Researcher: How does a nanobody grip a site where a helix and neighbouring strands present small hydrocarbon side chains among amides and positive charges? It has to cover the greasy parts without leaving polar groups buried and unpaired. The target is a BLUF domain-containing protein from Flavobacteriaceae.

Target sequence: MRYAISYVSSAKNNISEKEVEEILDSAEEYNNTGDITGLLLFSEGNFFQVIEGEEKKVRELFEDIKNDERHTNIIKLFEKPIHKPAFDGYRSDYVTENTKFNSAKLRDYHRHVEVLDTKTQQAVENVLRAFIY

Starting nanobody: QVQLQESGGGLVQAGGSLRLSCAASGNINSNYELGWYRQAPGKEREFVAGIIRFFIFYADSVKGRFTISRDNAKNTVYLQMNSLKPEDTAVYYCAAFDFQVDEFYWGQGTQVTVSS

A model of the two together, with the target as the first chain:
């Protein structure tokens, strides 16, 4: 059974751009070799992520994410079984003034949002405003 | 259960400022998304501003004019509304959303009227 978990978090104080890039690159490399699909974004000191894969792996990865000292204030937006992945692989991005080029990646994320309860959709869409121009 | 009470609404001239408060009580914690929605006559309720922990987000129509903030010690969220326009006239509702159970809690609303 495939499973999806999505969350937002705050990076540790004084995290450098180089540290962020290392986090994004290593997550991309690790998850692609581990059959995890999804998206990891960083914007203005905050991480946004969705992970998809085999339920046990996804749940275990999320436990590791929750214990990662490089971020805090983790808020799970949703978790649910899924019939098929919304993402073709795992990607990460540093979100900047060029977010227009990354909006296609959020279209795939919106496929997860579209099947949520209407009120939950509203709450998730509000949070996404912090990551999208 | 969560209870929300707005205050601070009223009549103000265009270009003026107003500060709304929302006191929250009950089983609420820092993992709730707190925020403001508004409903003008004949229109659907629309999102204005929200906060969850340190994440702050605004509707495009109010960005740069409105500021949301929270006092965790008082379980109170504020909406500072500056440079008000007649189109900001609406009933403003405080809302809380619990991501664990996917439920909204709403206040009773407070009227804001911006005259030209």
């Amino acid at each position: 059974m495939r499973y999806a978990i999505s969350y937002v978090s705050s990076a540790k104080n004084n995290i450098s751009e180089k540290e962020v890039e290392e986090i994004l690159d290593s997550a991309e490399e690790y998850n692609n070799t581990g059959d995890i699909t999804g998206l990891l974004l960083f914007s203005e000191g905050n991480f946004f992520q969705v992970i998809e894969g085999e339920e046990k792996k996804v749940r275990e990865l999320f436990e590791d994410i929750k214990n990662d000292e490089r971020h805090t204030n983790i808020i799970k937006l949703f978790e649910k079984p899924i019939h098929k992945p919304a993402f073709d692989g795992y990607r990460s991005d540093y979100v900047t003034e060029n977010t227009k080029f990354n909006s296609a990646k959020l279209r795939d994320y919106h496929r997860h949002v579209e099947v949520l309860d209407t009120k939950t959709q509203q709450a998730v869409e509000n949070v996404l405003r912090a990551f999208i121009y | 259960q969560v209870q929300l009470q707005e205050s601070g609404g009223g009549l103000v001239q265009a270009g003026g400022s107003l500060r709304l408060s929302c006191a929250a009580s009950g089983n609420i914690n820092s993992n709730y998304e707190l925020g403001w929605y508004r409903q003008a006559p004949g229109k659907e309720r629309e999102f204005v501003a929200g906060i969850i922990r340190f994440f702050i987000f605004y509707a495009d129509s109010v960005k740069g004019r409105f500021t949301i903030s929270r006092d965790n010690a008082k379980n109170t969220v504020y909406l500072q509304m500056n440079s008000l326009k007649p189109e900001d006239t609406a009933v403003y509702y405080c809302a809380a959303f619990d991501f664990q159970v996917d439920e909204f809690y709403w206040g009773q609303g407070t009227q804001v009227t911006v005259s030209s």

Modeller: All structures and binding changes here are computed, not measured in a lab. Numbering is sequential along each chain, with no antibody scheme. The binder's CDR3 and parts of its CDR1 and framework meet the target helix carrying K119 to A130, while CDR2 also reaches the strands around target V8, N46 and I75. Each mutant is compared with its parent, the best design so far.

Researcher: What does F97L do in CDR3?

Modeller: It is strongly disfavored by the calculation. The parent's F97 rests against target K119, T120 and A123, and the mutant has no reliable pose. Leucine is hydrophobic too, so the broad, flat ring probably matters for covering this stretch of helix.

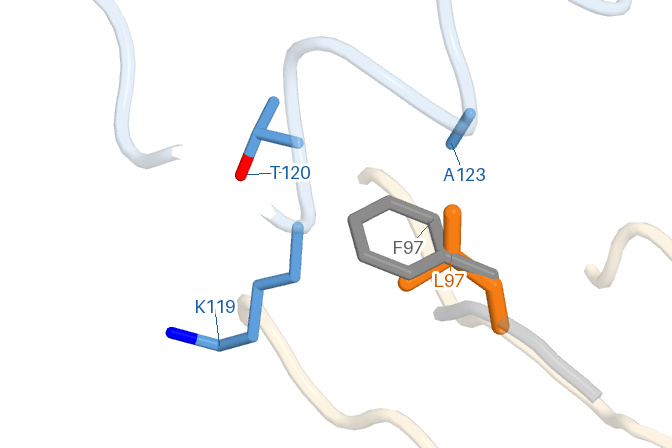
F97L laid onto the parent's pose near target K119, T120 and A123, with the old side chain gray, the new one orange and target residues blue. The close-ups each come from a single predicted structure, whose polar contacts are dashed; the discussion ignores those that don't recur across predictions.

Researcher: And I52V, F97I and F99V together?

Modeller: Computed binding goes down sharply. In the parent, CDR2's I52 touches target I75, F97 covers the helix, and CDR3's F99 spans target L77, A123 and V127. All three shrink, plausibly leaving gaps, but with no dependable pose I can't apportion the loss.

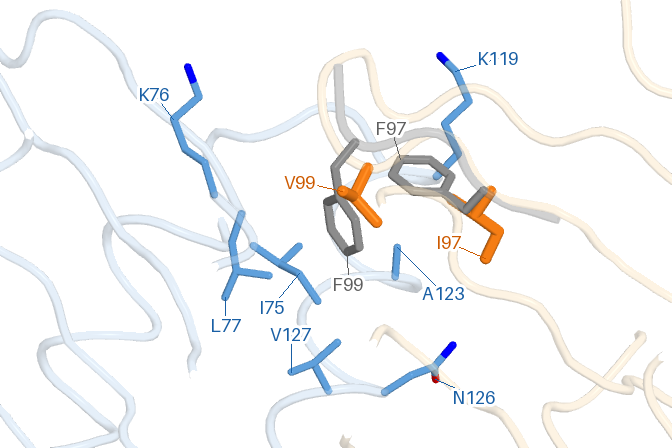
F99V and F97I on the parent's pose, near target L77, K119, A123 and V127.

Researcher: What about I56Y with F99V?

Modeller: The pair underperforms badly in silico and yields no convincing complex. CDR2's I56 only grazes target A130, whereas F99 links strand to helix. I suspect valine is too short for that job, though the tyrosine could contribute.

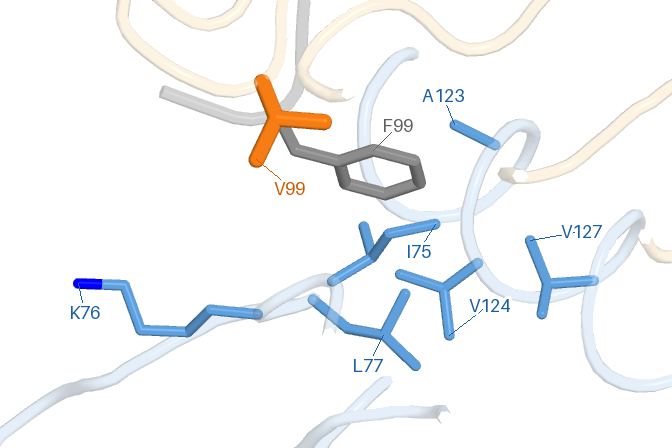
F99V on the parent's pose, near target L77, A123 and V127.

Researcher: How do N31G, R53T and F104W fare?

Modeller: They are predicted to be beneficial, and this mutant becomes the parent. In CDR3, F104 touched only target K119; tryptophan adds Q122 and A123, and its ring NH can supply the new hydrogen bond to K119's backbone. In CDR2, T53 trades arginine's hydrogen bond with the target N73 backbone for one with target N46, still touching I75. CDR1's position 31 skims target I75 either way. Neighbouring contacts shift too, and no single edit can take the credit.

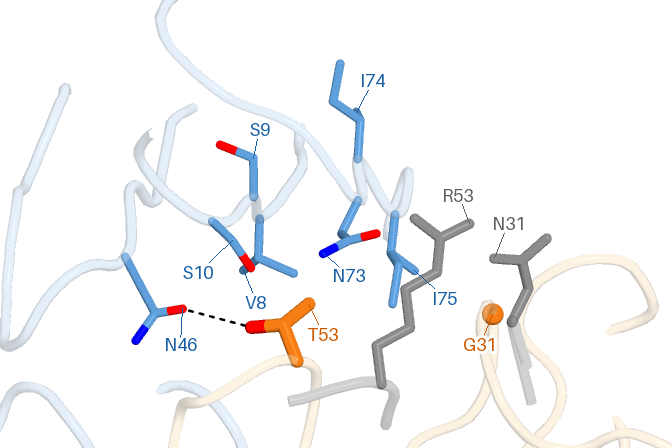
R53T and N31G near target N46, N73 and I75.

Researcher: What happens with F99W?

Modeller: The calculation disfavors it heavily. Tryptophan keeps target L77 and A123 and reaches F78 and V124, but gives up I75. Binder F54 loses its backbone hydrogen bond to target N46, and binder K63 nears the like-charged target K100. The larger ring seems to push the binder out of register.

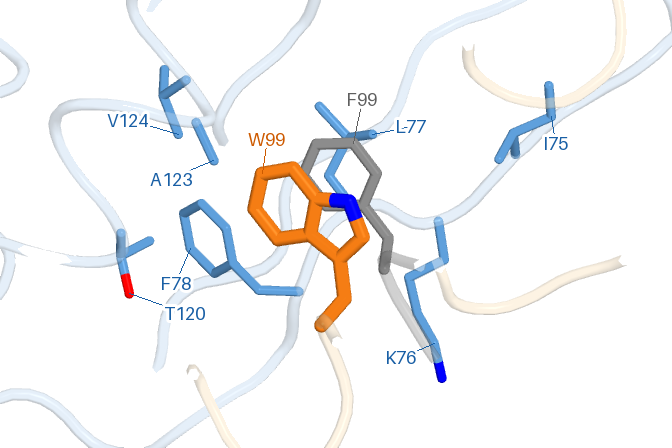
F99W near target I75, L77, F78, A123 and V124.

Researcher: And F55I, in CDR2?

Modeller: It outperforms the parent in silico and is carried forward. F55 lay against target V8, N46, F47, F48, A130 and F131; isoleucine retains just V8 and N46. Binder T53's hydrogen bond to N46 also goes. The ring may have been crowded, but the contacts don't explain the gain.

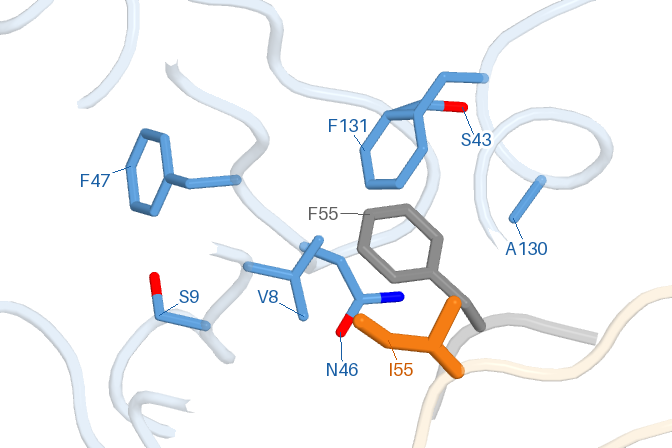
F55I near target V8, N46, F47, A130 and F131.

Researcher: What comes of I52Q with F57L?

Modeller: Computed binding plunges, and no trustworthy pose remains. Glutamine puts a polar amide where I52 met the hydrocarbon of target I75. Leucine replaces a CDR2 ring lying along target N126, V127, R129 and A130. Either could be costly.

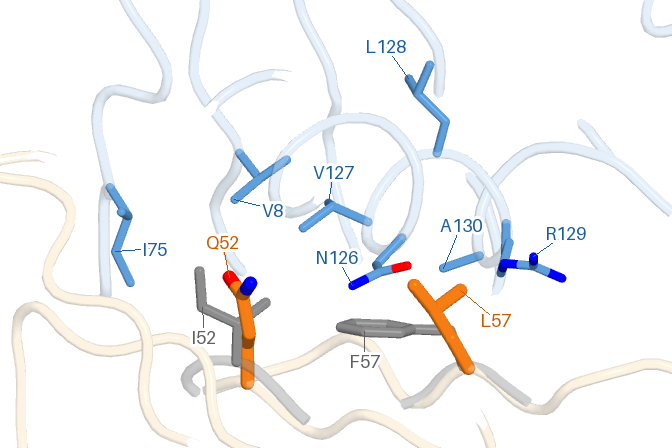
F57L and I52Q on the parent's pose, near target I75, N126, V127 and R129.

Researcher: How about D102E in CDR3?

Modeller: It is predicted to be neutral, so the parent stays. The backbone hydrogen bond to target K119 survives, as it needs no particular side chain. The longer acid touches target T120 but approaches the negative D117, and binder F99 loses target I75. These effects may cancel.

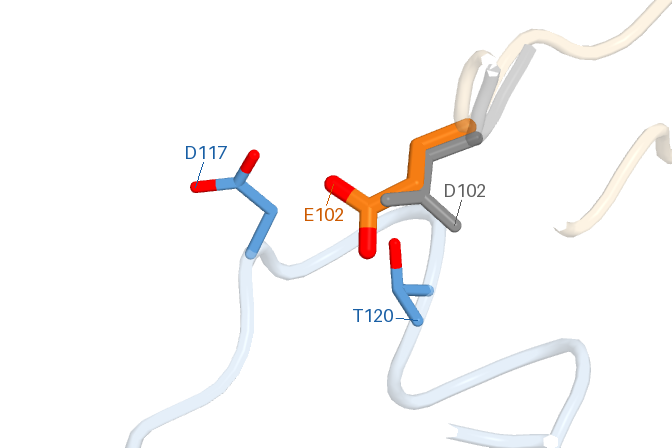
D102E near target D117 and T120.

Researcher: What do I52L and F54V do in CDR2?

Modeller: Computed binding goes up, making this the new parent. L52 keeps target I75 and adds V127, so leucine's branching farther from the backbone may help it span strand and helix. Position 54 merely brushes target S10, N46 and N73 before and after. The contacts point to leucine, but neither edit appears alone.

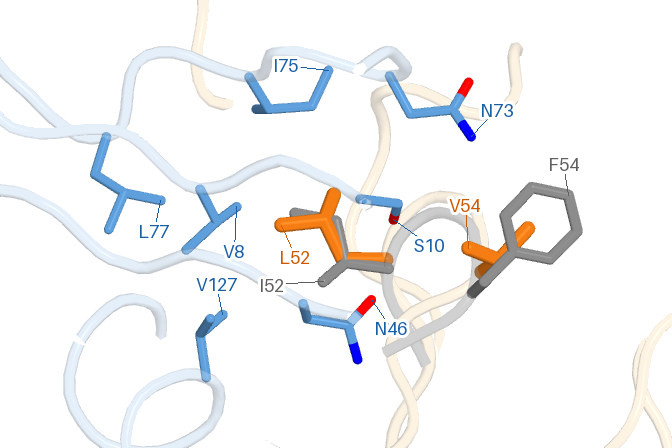
I52L and F54V near target S10, N46, I75 and V127.

Researcher: And G31Y, Y58I and F99S?

Modeller: That combination is predicted to be severely deleterious, with no credible pose. Binder G31 and CDR2's Y58 hardly reach the target, while F99 covers target I75, L77 and A123. Small, polar serine on that greasy patch is the likeliest cause, though it isn't isolated.

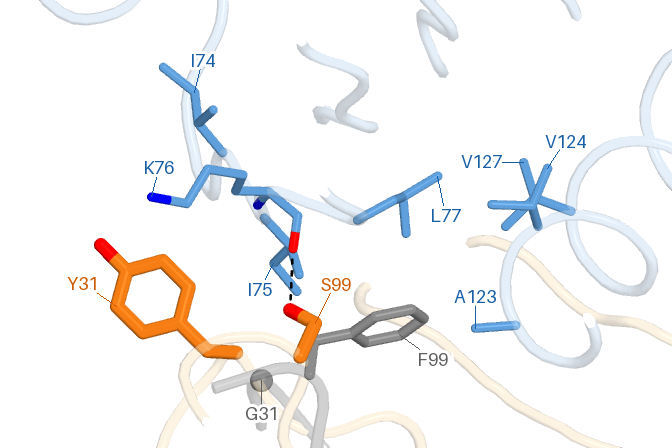
F99S and G31Y near target I75, L77 and A123.

Researcher: What if F57L, F97L and D102E are combined?

Modeller: The mutant underperforms by a wide margin in silico. L57 keeps only target V127, L97 keeps T120 but loses A123, and E102 sits near target D117 without the backbone bond to K119. Binder E33 and Y37 both lose their hydrogen bonds to target N126. Since D102E alone is neutral in an earlier parent, the missing rings are the stronger suspects.

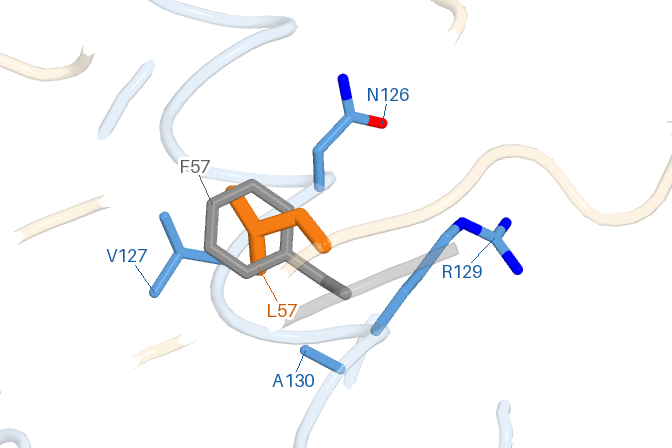
F57L near target N126, V127, R129 and A130.

Researcher: How does F57I with Y58W compare?

Modeller: It is disfavored by the calculation. I57 holds target N126, V127 and R129 but no longer reaches A130, and binder L52 slips off target V127. Position 58 remains at the fringe of target R129. Isoleucine probably covers the helix less well than the ring, although tryptophan may share the blame.

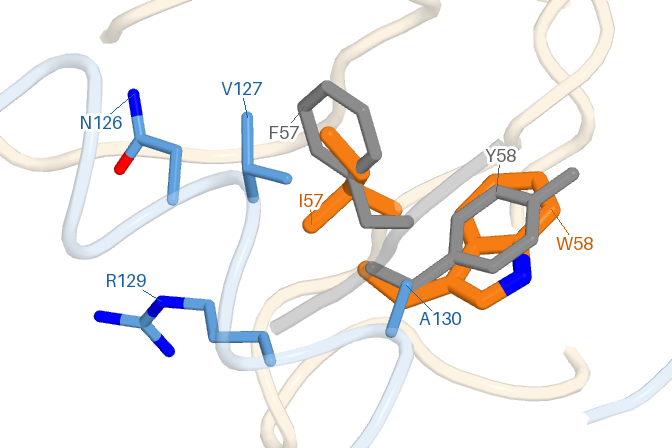
F57I and Y58W near target N126, V127, R129 and A130.

Researcher: What about E33M, Y58G and F97M?

Modeller: Computed binding goes down steeply. In CDR1, M33 still touches target A123 but lacks the carboxylate that hydrogen-bonded to N126. M97 loses target A123, and position 58 stays peripheral. Binder Y37's bond to N126 and binder E103's salt bridge to target K119 also vanish. A new bond from binder Q100 to the target K76 backbone apparently can't compensate for the loosened hold on the helix.

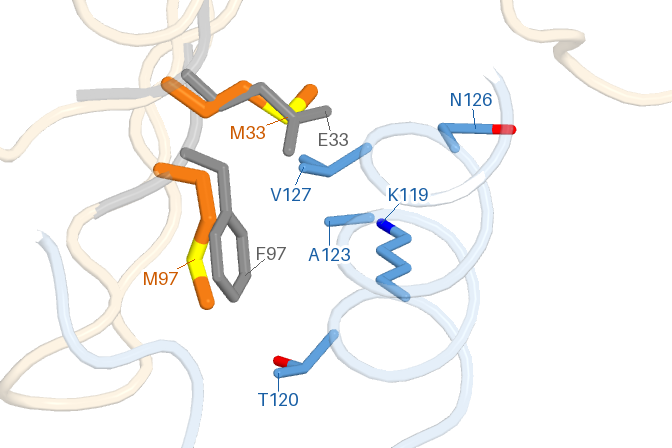
E33M and F97M near target T120, A123 and N126.

Researcher: And G31T?

Modeller: The calculation finds essentially no change, so the parent is kept. Threonine settles against target I75, which glycine scarcely reached. That extra contact at the rim seems to add little.

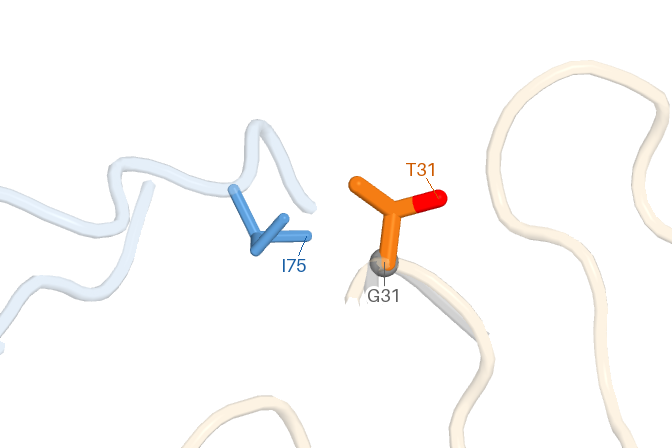
G31T beside target I75.

Researcher: What is the result of E33V, I56F and F99V?

Modeller: They are strongly disfavored by the calculation, and the pose becomes uncertain. V33 cannot make glutamate's hydrogen bond to target N126, and V99 offers less surface to target I75, L77 and A123. Binder I56 was only marginally in contact. The first two look more damaging, but their effects can't be separated.

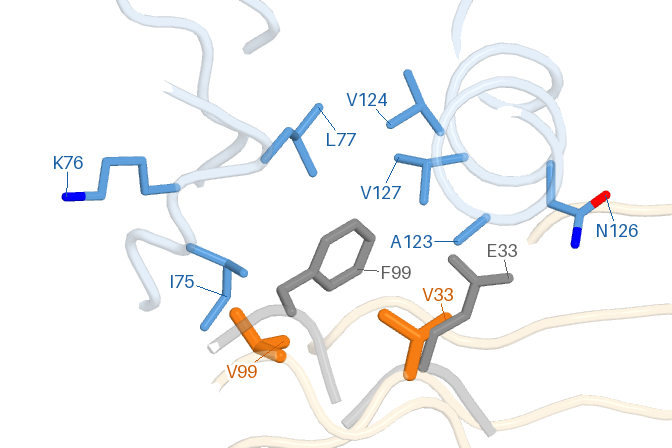
F99V and E33V on the parent's pose, near target I75, L77, A123 and N126.

Researcher: What does E33D do?

Modeller: It is predicted to be highly deleterious, leaving no reliable pose. E33 lies against target A123 and hydrogen-bonds to N126. Aspartate has the same charge but is one carbon shorter, which suggests that reach matters as well as the carboxylate.

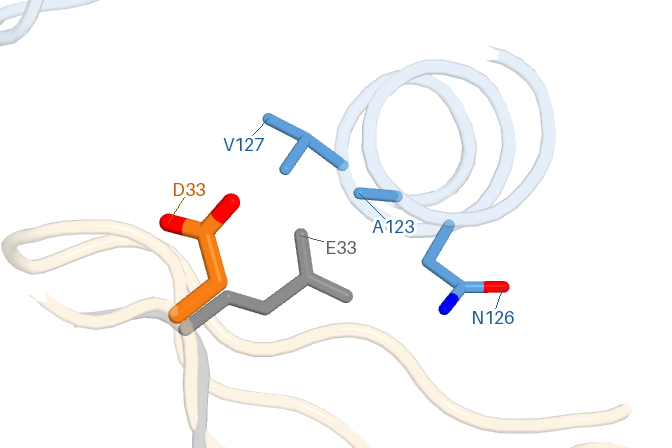
E33D on the parent's pose, near target A123, N126 and V127.

Researcher: Which design is best overall?

Modeller: The one carrying N31G, I52L, R53T, F54V, F55I and F104W. It far outperforms the start in silico, with a confidently predicted interface.

Final nanobody: QVQLQESGGGLVQAGGSLRLSCAASGNINSGYELGWYRQAPGKEREFVAGILTVIIFYADSVKGRFTISRDNAKNTVYLQMNSLKPEDTAVYYCAAFDFQVDEWYWGQGTQVTVSS

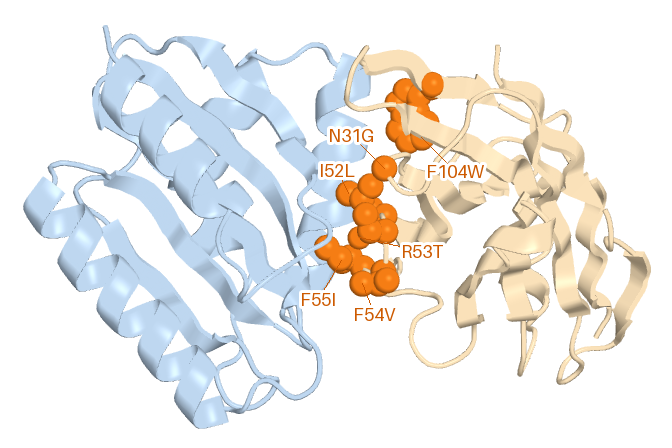
The final complex, target pale blue and binder pale orange, with side chains that differ from the start as orange spheres.

Researcher: So what does this target want from a binder?

Modeller: The predictions favor flat aromatic cover along its helix, anchored by well-placed polar groups. That means phenylalanine at binder 97 over target T120 and A123, at 99 between strand and helix, and probably at 57 along target N126 to A130. Binder E33 and Y37 hydrogen-bond to target N126, while binder E103 and W104 hold target K119. Toward the strands, they favor aliphatic side chains: isoleucine at binder 55 and, with less certain individual credit, leucine at 52. Binder 31 and 102 tolerate modest changes.

They argue against shortening E33 or removing its carboxylate, replacing those phenylalanines with non-aromatic residues, or enlarging F99 to tryptophan. Fit appears to matter more than simply touching more of the target.